Designing a nanobody against mannose-6-phosphate isomerase

Target, a bacterial mannose-6-phosphate isomerase or one domain of it: MKEKMKKSNFNEDIVKLAQKNDYFRRVLLTTELSQLVVMSIQPGEDIGEETHDGIDQILSIVSGAGAAMIEGVTSPVKAGSVVVVPAGTRHNFVNTGKEPLKLYTVYAPPDHKDDTVHRTKADALTDPNEQHEE

Starting nanobody: QVQLVESGGGLVQAGGSLRLSCAASGYIFSINVAGWFRQAPGKEREGVAAMYVSNDEPLYADSVKGRFTISRDKGKNTVYLQMDSLKPEDTATYYCAARFDGRDLRRAWQWGQGTQVTVSS

Computed backbone of the complex, before any changes:
């Protein structure tokens, strides 16, 4: 990490920010120990199956309908759902509805490079620099 | 660690086709994504196509949609890039890449050595 995380006066309506966001991923704030991200997942799309060793993830659904897949177990999610993914847990999130699935998520510690914006899932998966800065 | 070896590059006329192969060996169990990137002289490396190994879901950069196809052979630990309707703008060094899941908190790509593709008019 070349630069310490800046203190922030971030106090926003996260529901409005998540609903307004049309990008697959947009990092809103990165601190030393956590990262706040908004996502918009198109109908039939998923975030992508992965495991985050050493990183907890808390994911809150703002609108839409979907499914959480946690260690092979699938459960429905909807507006108001929160899913906690402890470090090392294999997981995915799928939009099973007909509208964009809007959500915000917190990584602890940060997972993505600060200021990351991925307009589409394809952009995220083909980003040669998709990594948190040291 | 993992080793990635590309093959199938070469010189081809515009409108032609090439098929690139990438053989993976070594520690391959935690590879989450396999992909193809390219870098033309004087340009930054850019993503071309990628695939989740869990379900073979392919994703493509807009510039190659409908012309390129990523696929793989699980039995041979090999990923392919079928490139059709090639244009001079596709001229680049093409790199096979793998991204690991789990402990790799930085989501670092592991790269092959690259194979040259040259598309002439």
């Amino acid at each position: 990490m070349k630069e310490k995380m800046k203190k922030s006066n971030f106090n926003e309506d996260i529901v409005k920010l998540a609903q307004k966001n049309d990008y697959f991923r947009r990092v809103l704030l990165t601190t030393e120990l956590s990262q706040l991200v908004v996502m918009s997942i198109q109908p039939g799309e998923d975030i992508g199956e992965e495991t985050h060793d050493g990183i907890d993830q808390i994911l809150s659904i703002v609108s839409g309908a979907g499914a959480a897949m946690i260690e092979g177990v699938t459960s429905p999610v909807k507006a108001g759902s929160v899913v906690v993914v402890p470090a090392g847990t294999r997981h995915n999130f799928v939009n099973t509805g007909k509208e964009p699935l809007k959500l915000y998520t917190v990584y602890a510690p940060p997972d993505h490079k600060d200021d990351t914006v991925h307009r589409t899932k394809a952009d995220a998966l083909t980003d040669p620099n998709e990594q948190h800065e040291e | 660690q993992v080793q990635l070896v590309e093959s199938g590059g070469g010189l081809v006329q515009a409108g032609g086709s090439l098929r690139l192969s990438c053989a993976a060996s070594g520690y391959i169990f935690s590879i989450n994504v396999a992909g193809w990137f390219r870098q033309a002289p004087g340009k930054e490396r850019e993503g071309v196509a990628a695939m989740y190994v869990s379900n073979d879901e392919p994703l493509y950069a807009d510039s190659v949609k409908g012309r390129f196809t990523i696929s793989r052979d699980k039995g041979k630990n090999t990923v392919y890039l079928q490139m059709d309707s090639l244009k001079p703008e596709d001229t680049a060094t093409y790199y096979c890449a793998a991204r690991f899941d789990g402990r790799d908190l930085r989501r670092a790509w592991q790269w092959g050595q690259g194979t040259q593709v040259t598309v002439s008019s």

The site combines acidic target loops, around D46 to D53, D111 and D127 to E134, with a short helix from K121 to T126. The binder meets the helix mainly through CDR2 and the loops mainly through CDR3, while its framework rests against target P128. Numbering is sequential along each chain and follows no antibody scheme.

All structures and binding effects here are computed, not measured. Each round alters the baseline, the best design so far.

Round 1. According to the prediction, D101->S, G102->A and L105->F together make the binder no better or worse at holding the target. In CDR3, S101 trades the aspartate's hydrogen bonds with target T51 for bonds with D53. A102 loses the glycine's backbone bonds to both, and F105 gives up the leucine's packing against target D53, G54 and I55. New contacts, including a bond from binder N32 to target T51, may offset the losses.

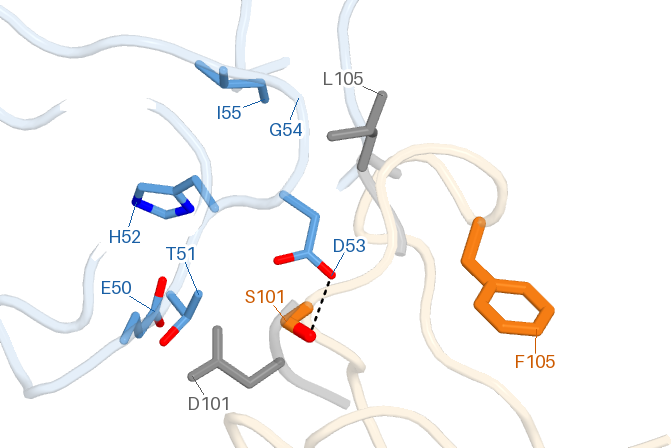
D101->S and L105->F near target T51, D53 and I55, with old side chains gray, new ones orange and target residues blue. Each close-up shows one of several predicted models, with close polar atoms joined by dashes; the text counts only contacts that most of the models share.

Round 2. The variant with S54->T, D101->E and G102->F is predicted to bind the target far worse. In the baseline, CDR2's S54 grazes target E49, while binder D101 and G102 hydrogen-bond to target T51. The variant cannot be placed reliably. A longer acid may suit this acidic loop poorly, but no single change can be blamed.

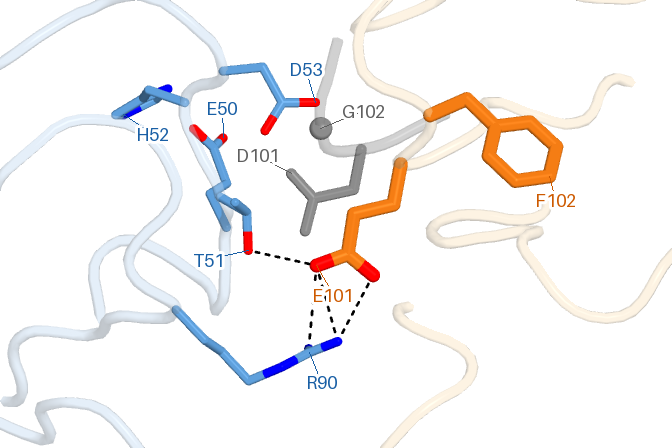
D101->E and G102->F near target E50, T51 and D53.

Round 3. Provided R107->D is present, the binder's hold on the target is expected to loosen sharply. CDR3's R107 forms salt bridges with target E50, D111 and E130. No dependable pose emerges for the variant, plausibly because aspartate is repelled by the acids that attract arginine.

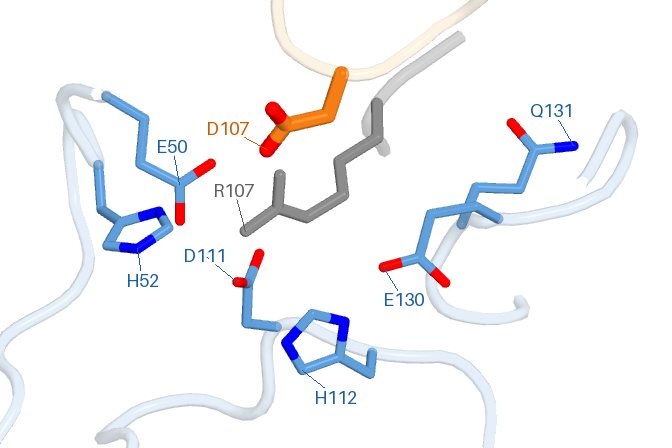
R107->D, overlaid on the baseline pose, near target E50, D111 and E130.

Round 4. Introduced into this binder, G102->F is a neutral change for predicted binding. The glycine's backbone bonds with target T51 and D53 disappear, while binder R106 gains a hydrogen bond and packing with target H52, perhaps in compensation. This change alone therefore does not account for round 2.

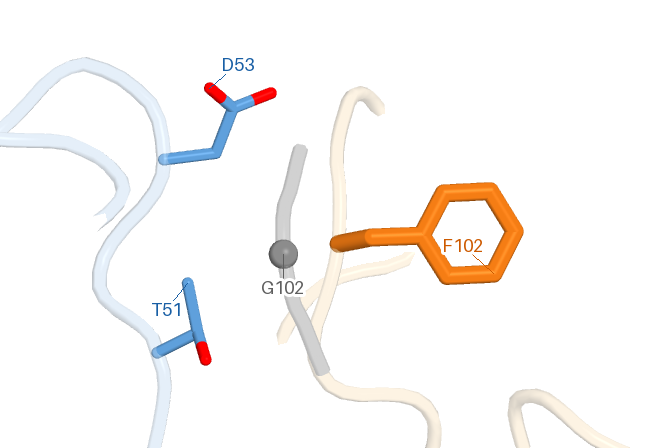
G102->F beside target T51 and D53.

Round 5. According to the prediction, L105->P leaves the binder about as good at holding the target. The CDR3 leucine lies against target D53, G54 and I55, whereas proline only brushes D53. That packing appears dispensable.

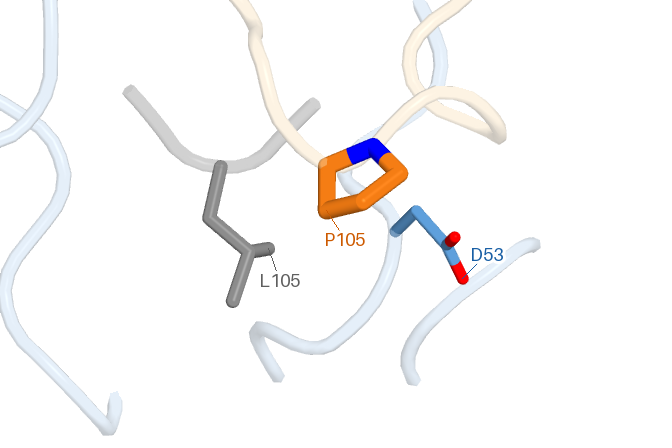
L105->P near target D53, with the old binder overlaid on the new pose.

Round 6. The variant with A50->V, Y52->F and A108->R is computed to bind far worse. In the baseline's CDR2, A50 sits against target L125, and Y52 against G48, K121 and L125. CDR3's A108 just reaches target Q131. Valine may crowd the helix, or the tyrosine hydroxyl may matter, but without a trustworthy pose the cause stays open.

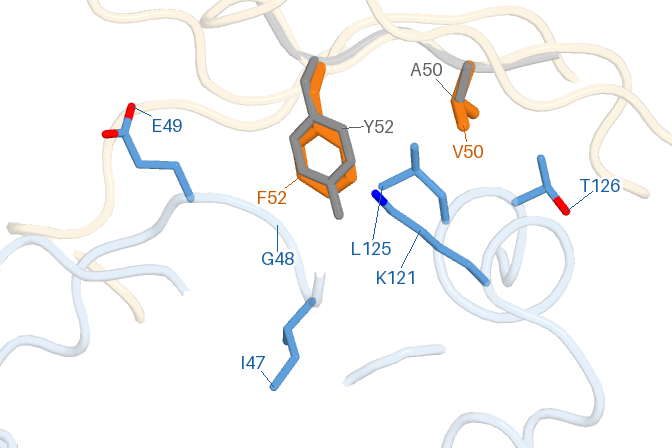
Y52->F and A50->V, overlaid on the baseline pose, near target G48, K121 and L125.

Round 7. With M51->Y present, the binder's hold is predicted to loosen. Either side chain at this CDR2 position makes only glancing contact with target L125. Elsewhere, binder E57 loses its salt bridge to target K121 and binder G102 its bond to target T51, although binder R106 gains a backbone bond to target H132. The bulky ring may act indirectly, by shifting the loops.

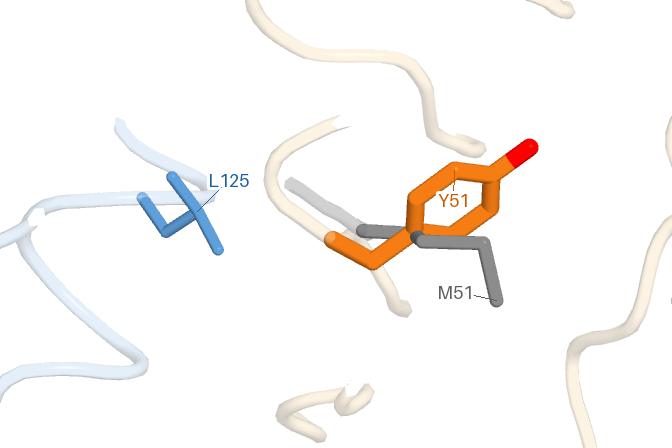
M51->Y beside target L125.

Round 8. Introduced into CDR3, R99->L is a large setback for predicted binding. The arginine only skims target A124, L125 and E130, and the variant has no reliable pose, so contacts explain little. R99 may supply useful charge near the acidic site or support the shape of its own loop.

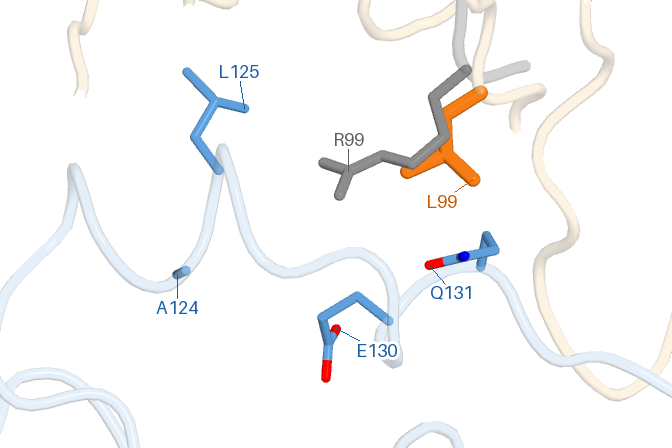
R99->L near target A124, L125 and E130.

Round 9. According to the prediction, N32->K, A50->V and G102->Y make the binder far worse at holding the target. The changes affect CDR1's hydrogen bond to the backbone of target E49, CDR2's packing against target L125, and CDR3's bonds to target T51 and D53. The new arrangement is uncertain. A50->V is shared with round 6, which makes it a suspect without isolating it.

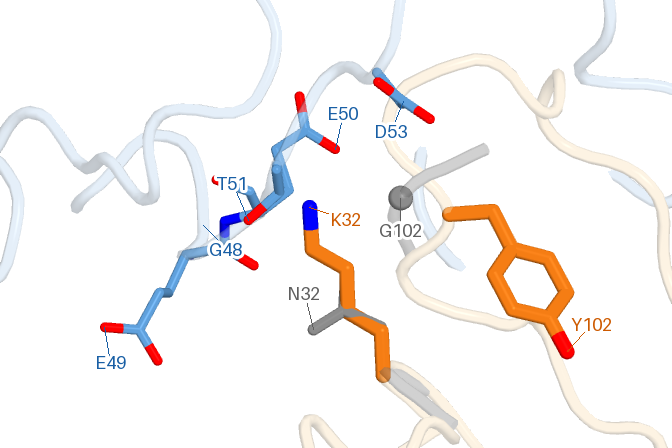
G102->Y and N32->K, overlaid on the baseline pose, near target E49, T51 and D53.

Round 10. The variant with L105->V and R106->P is predicted to bind better, and it replaces the starting design as the baseline. Neither new CDR3 residue keeps a steady contact, so the packing against target D53 to I55 and the salt bridge to target E134 both go. Binder G102 also loses its bond to target T51. These losses do not explain the gain, though proline and a branched valine may stiffen the loop in a useful shape.

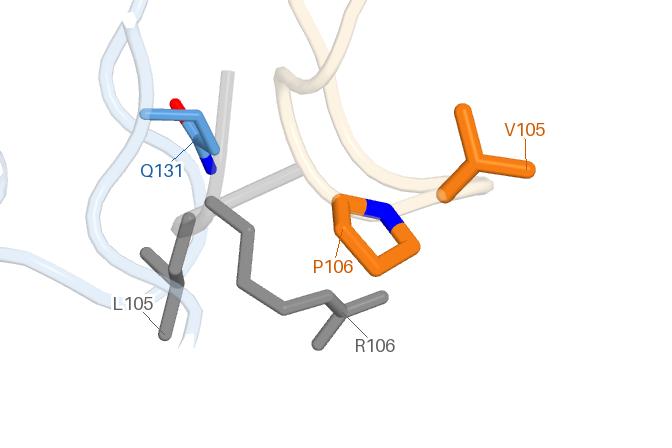
L105->V and R106->P near target Q131, with the old binder overlaid on the new pose.

Round 11. Provided G102->A, D104->E and R107->G are present, the hold is expected to loosen greatly. In the baseline, binder G102 and D104 touch the target only lightly, while R107 pairs with target E50 and D111. The variant finds no convincing placement. Given round 3, losing the arginine is the likeliest cause, though the other changes may contribute.

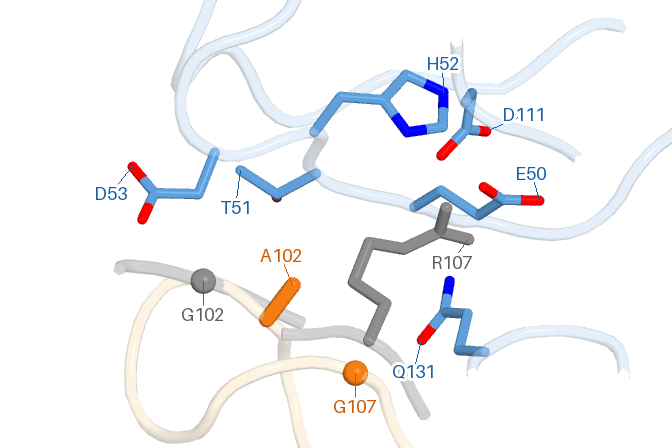
R107->G and G102->A near target E50, T51, D53 and D111.

Round 12. Introduced together, V33->N, L59->R and D101->A are a major setback for modelled binding. CDR1's V33 and CDR2's L59 both cover target L125, with L59 also against K121 and A122, and binder D101 hydrogen-bonds to target T51. The variant's pose is unresolved. Polar groups may spoil the hydrophobic patch, and arginine may be repelled by target K121, but the effects cannot be separated.

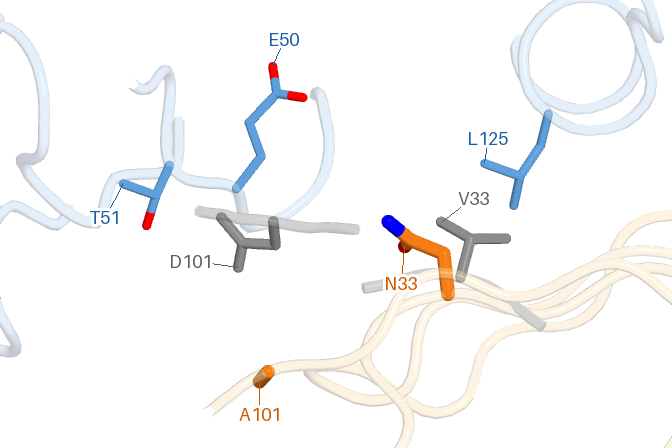
D101->A and V33->N, overlaid on the baseline pose, near target E50, T51 and L125.

Round 13. According to the prediction, D101->S makes the binder better at holding the target, and it joins the baseline. Serine keeps the packing against target E50 and the bond to the T51 backbone. Binder G102 regains its bond to target T51, while binder R107 gains contact with target H132 but loses its salt bridge to D111. Removing a negative charge beside target E50 probably helps. In round 1, the accompanying changes or the different baseline may mask this benefit.

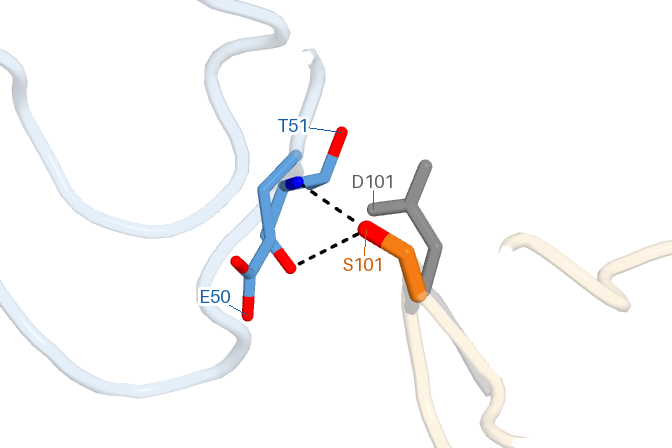
D101->S beside target E50 and T51.

Round 14. The S101->G variant is computed to bind worse, so serine stays. Glycine loses the serine's contacts with target E50 and T51, and neighbouring binder G102 loses its bond to T51. A small side chain seems useful here, for contact or for limiting flexibility.

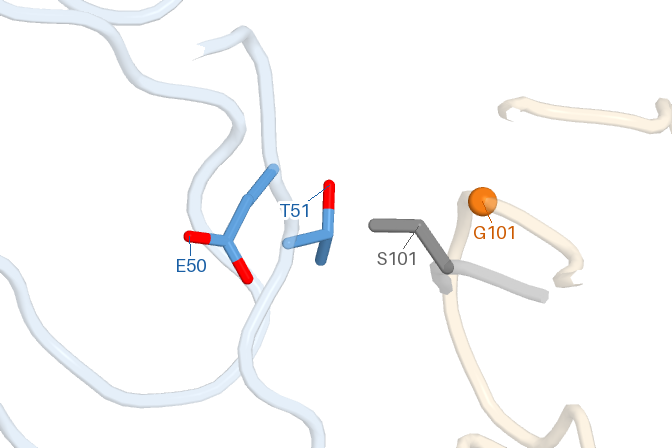
S101->G beside target E50 and T51.

Round 15. With A108->I present, the hold is predicted to tighten, and the change is carried forward. Alanine grazes target E130 and Q131, and isoleucine just as lightly touches Q131 and H132. Nearby, binder R99 gains a bond to the backbone of target E130, and binder R107 gains a backbone bond and salt bridge with target D111. Binder G102 and R103 lose contacts with target T51 and D53, respectively. The larger side chain may help by repositioning CDR3.

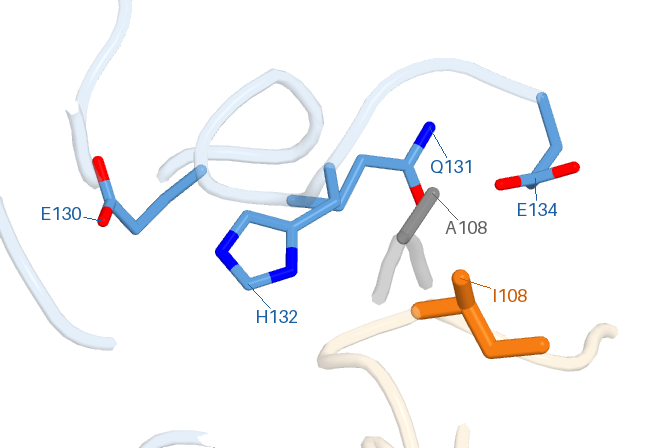
A108->I near target E130, Q131 and H132.

Round 16. Introduced together, A34->Y, S54->Y and D104->G are an improvement for predicted binding, and all are kept. Where serine only brushes target E49, Y54 lies against G48 and E49 and hydrogen-bonds to D46. Binder G104 retains a backbone bond to target D53 while removing a like charge beside it. CDR1's residue 34 has no lasting target contact in either form. Added packing and reduced repulsion are both plausible contributors, but neither is tested alone.

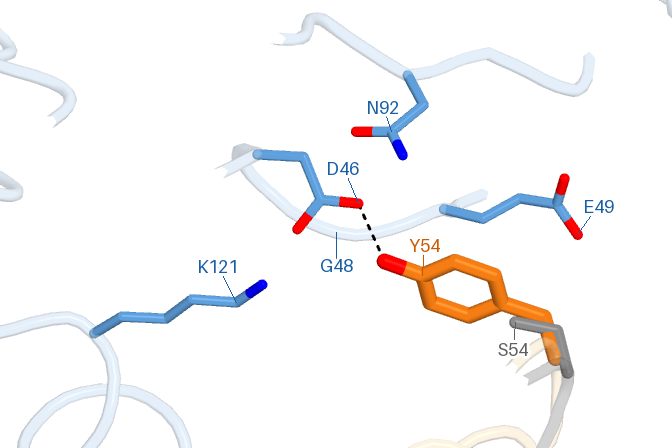
S54->Y near target D46, G48 and E49.

The best design, from round 16, carries A34->Y, S54->Y, D101->S, D104->G, L105->V, R106->P and A108->I. It is predicted to bind far better than the start, with a confidently modelled interface.

Final nanobody: QVQLVESGGGLVQAGGSLRLSCAASGYIFSINVYGWFRQAPGKEREGVAAMYVYNDEPLYADSVKGRFTISRDKGKNTVYLQMDSLKPEDTATYYCAARFSGRGVPRIWQWGQGTQVTVSS

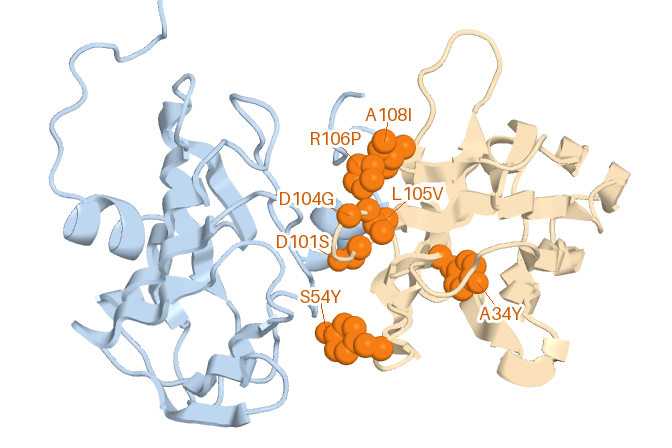
The whole final complex, with the target pale blue, the binder pale orange and side chains that differ from the start as orange spheres.

Against this target, the predictions favor a binder that answers the acidic loops with well-placed arginines: R107 among target E50, D111 and E130, and R99 beside E130. Around target L125, they favor keeping the binder's nonpolar and aromatic V33, A50, Y52 and L59. Binder F37, W109 and W111 cover target P128, though no round tests them.

Elsewhere on the binder, they favor a small, neutral serine at 101 and the bulkier isoleucine at 108. V105 with P106, and Y34 with Y54 and G104, are supported only as groups. They argue against replacing R99 or R107, placing tyrosine at 51, and using glycine or an acid at 101. More tentatively, they warn against crowding the patch over target L125 or making it polar.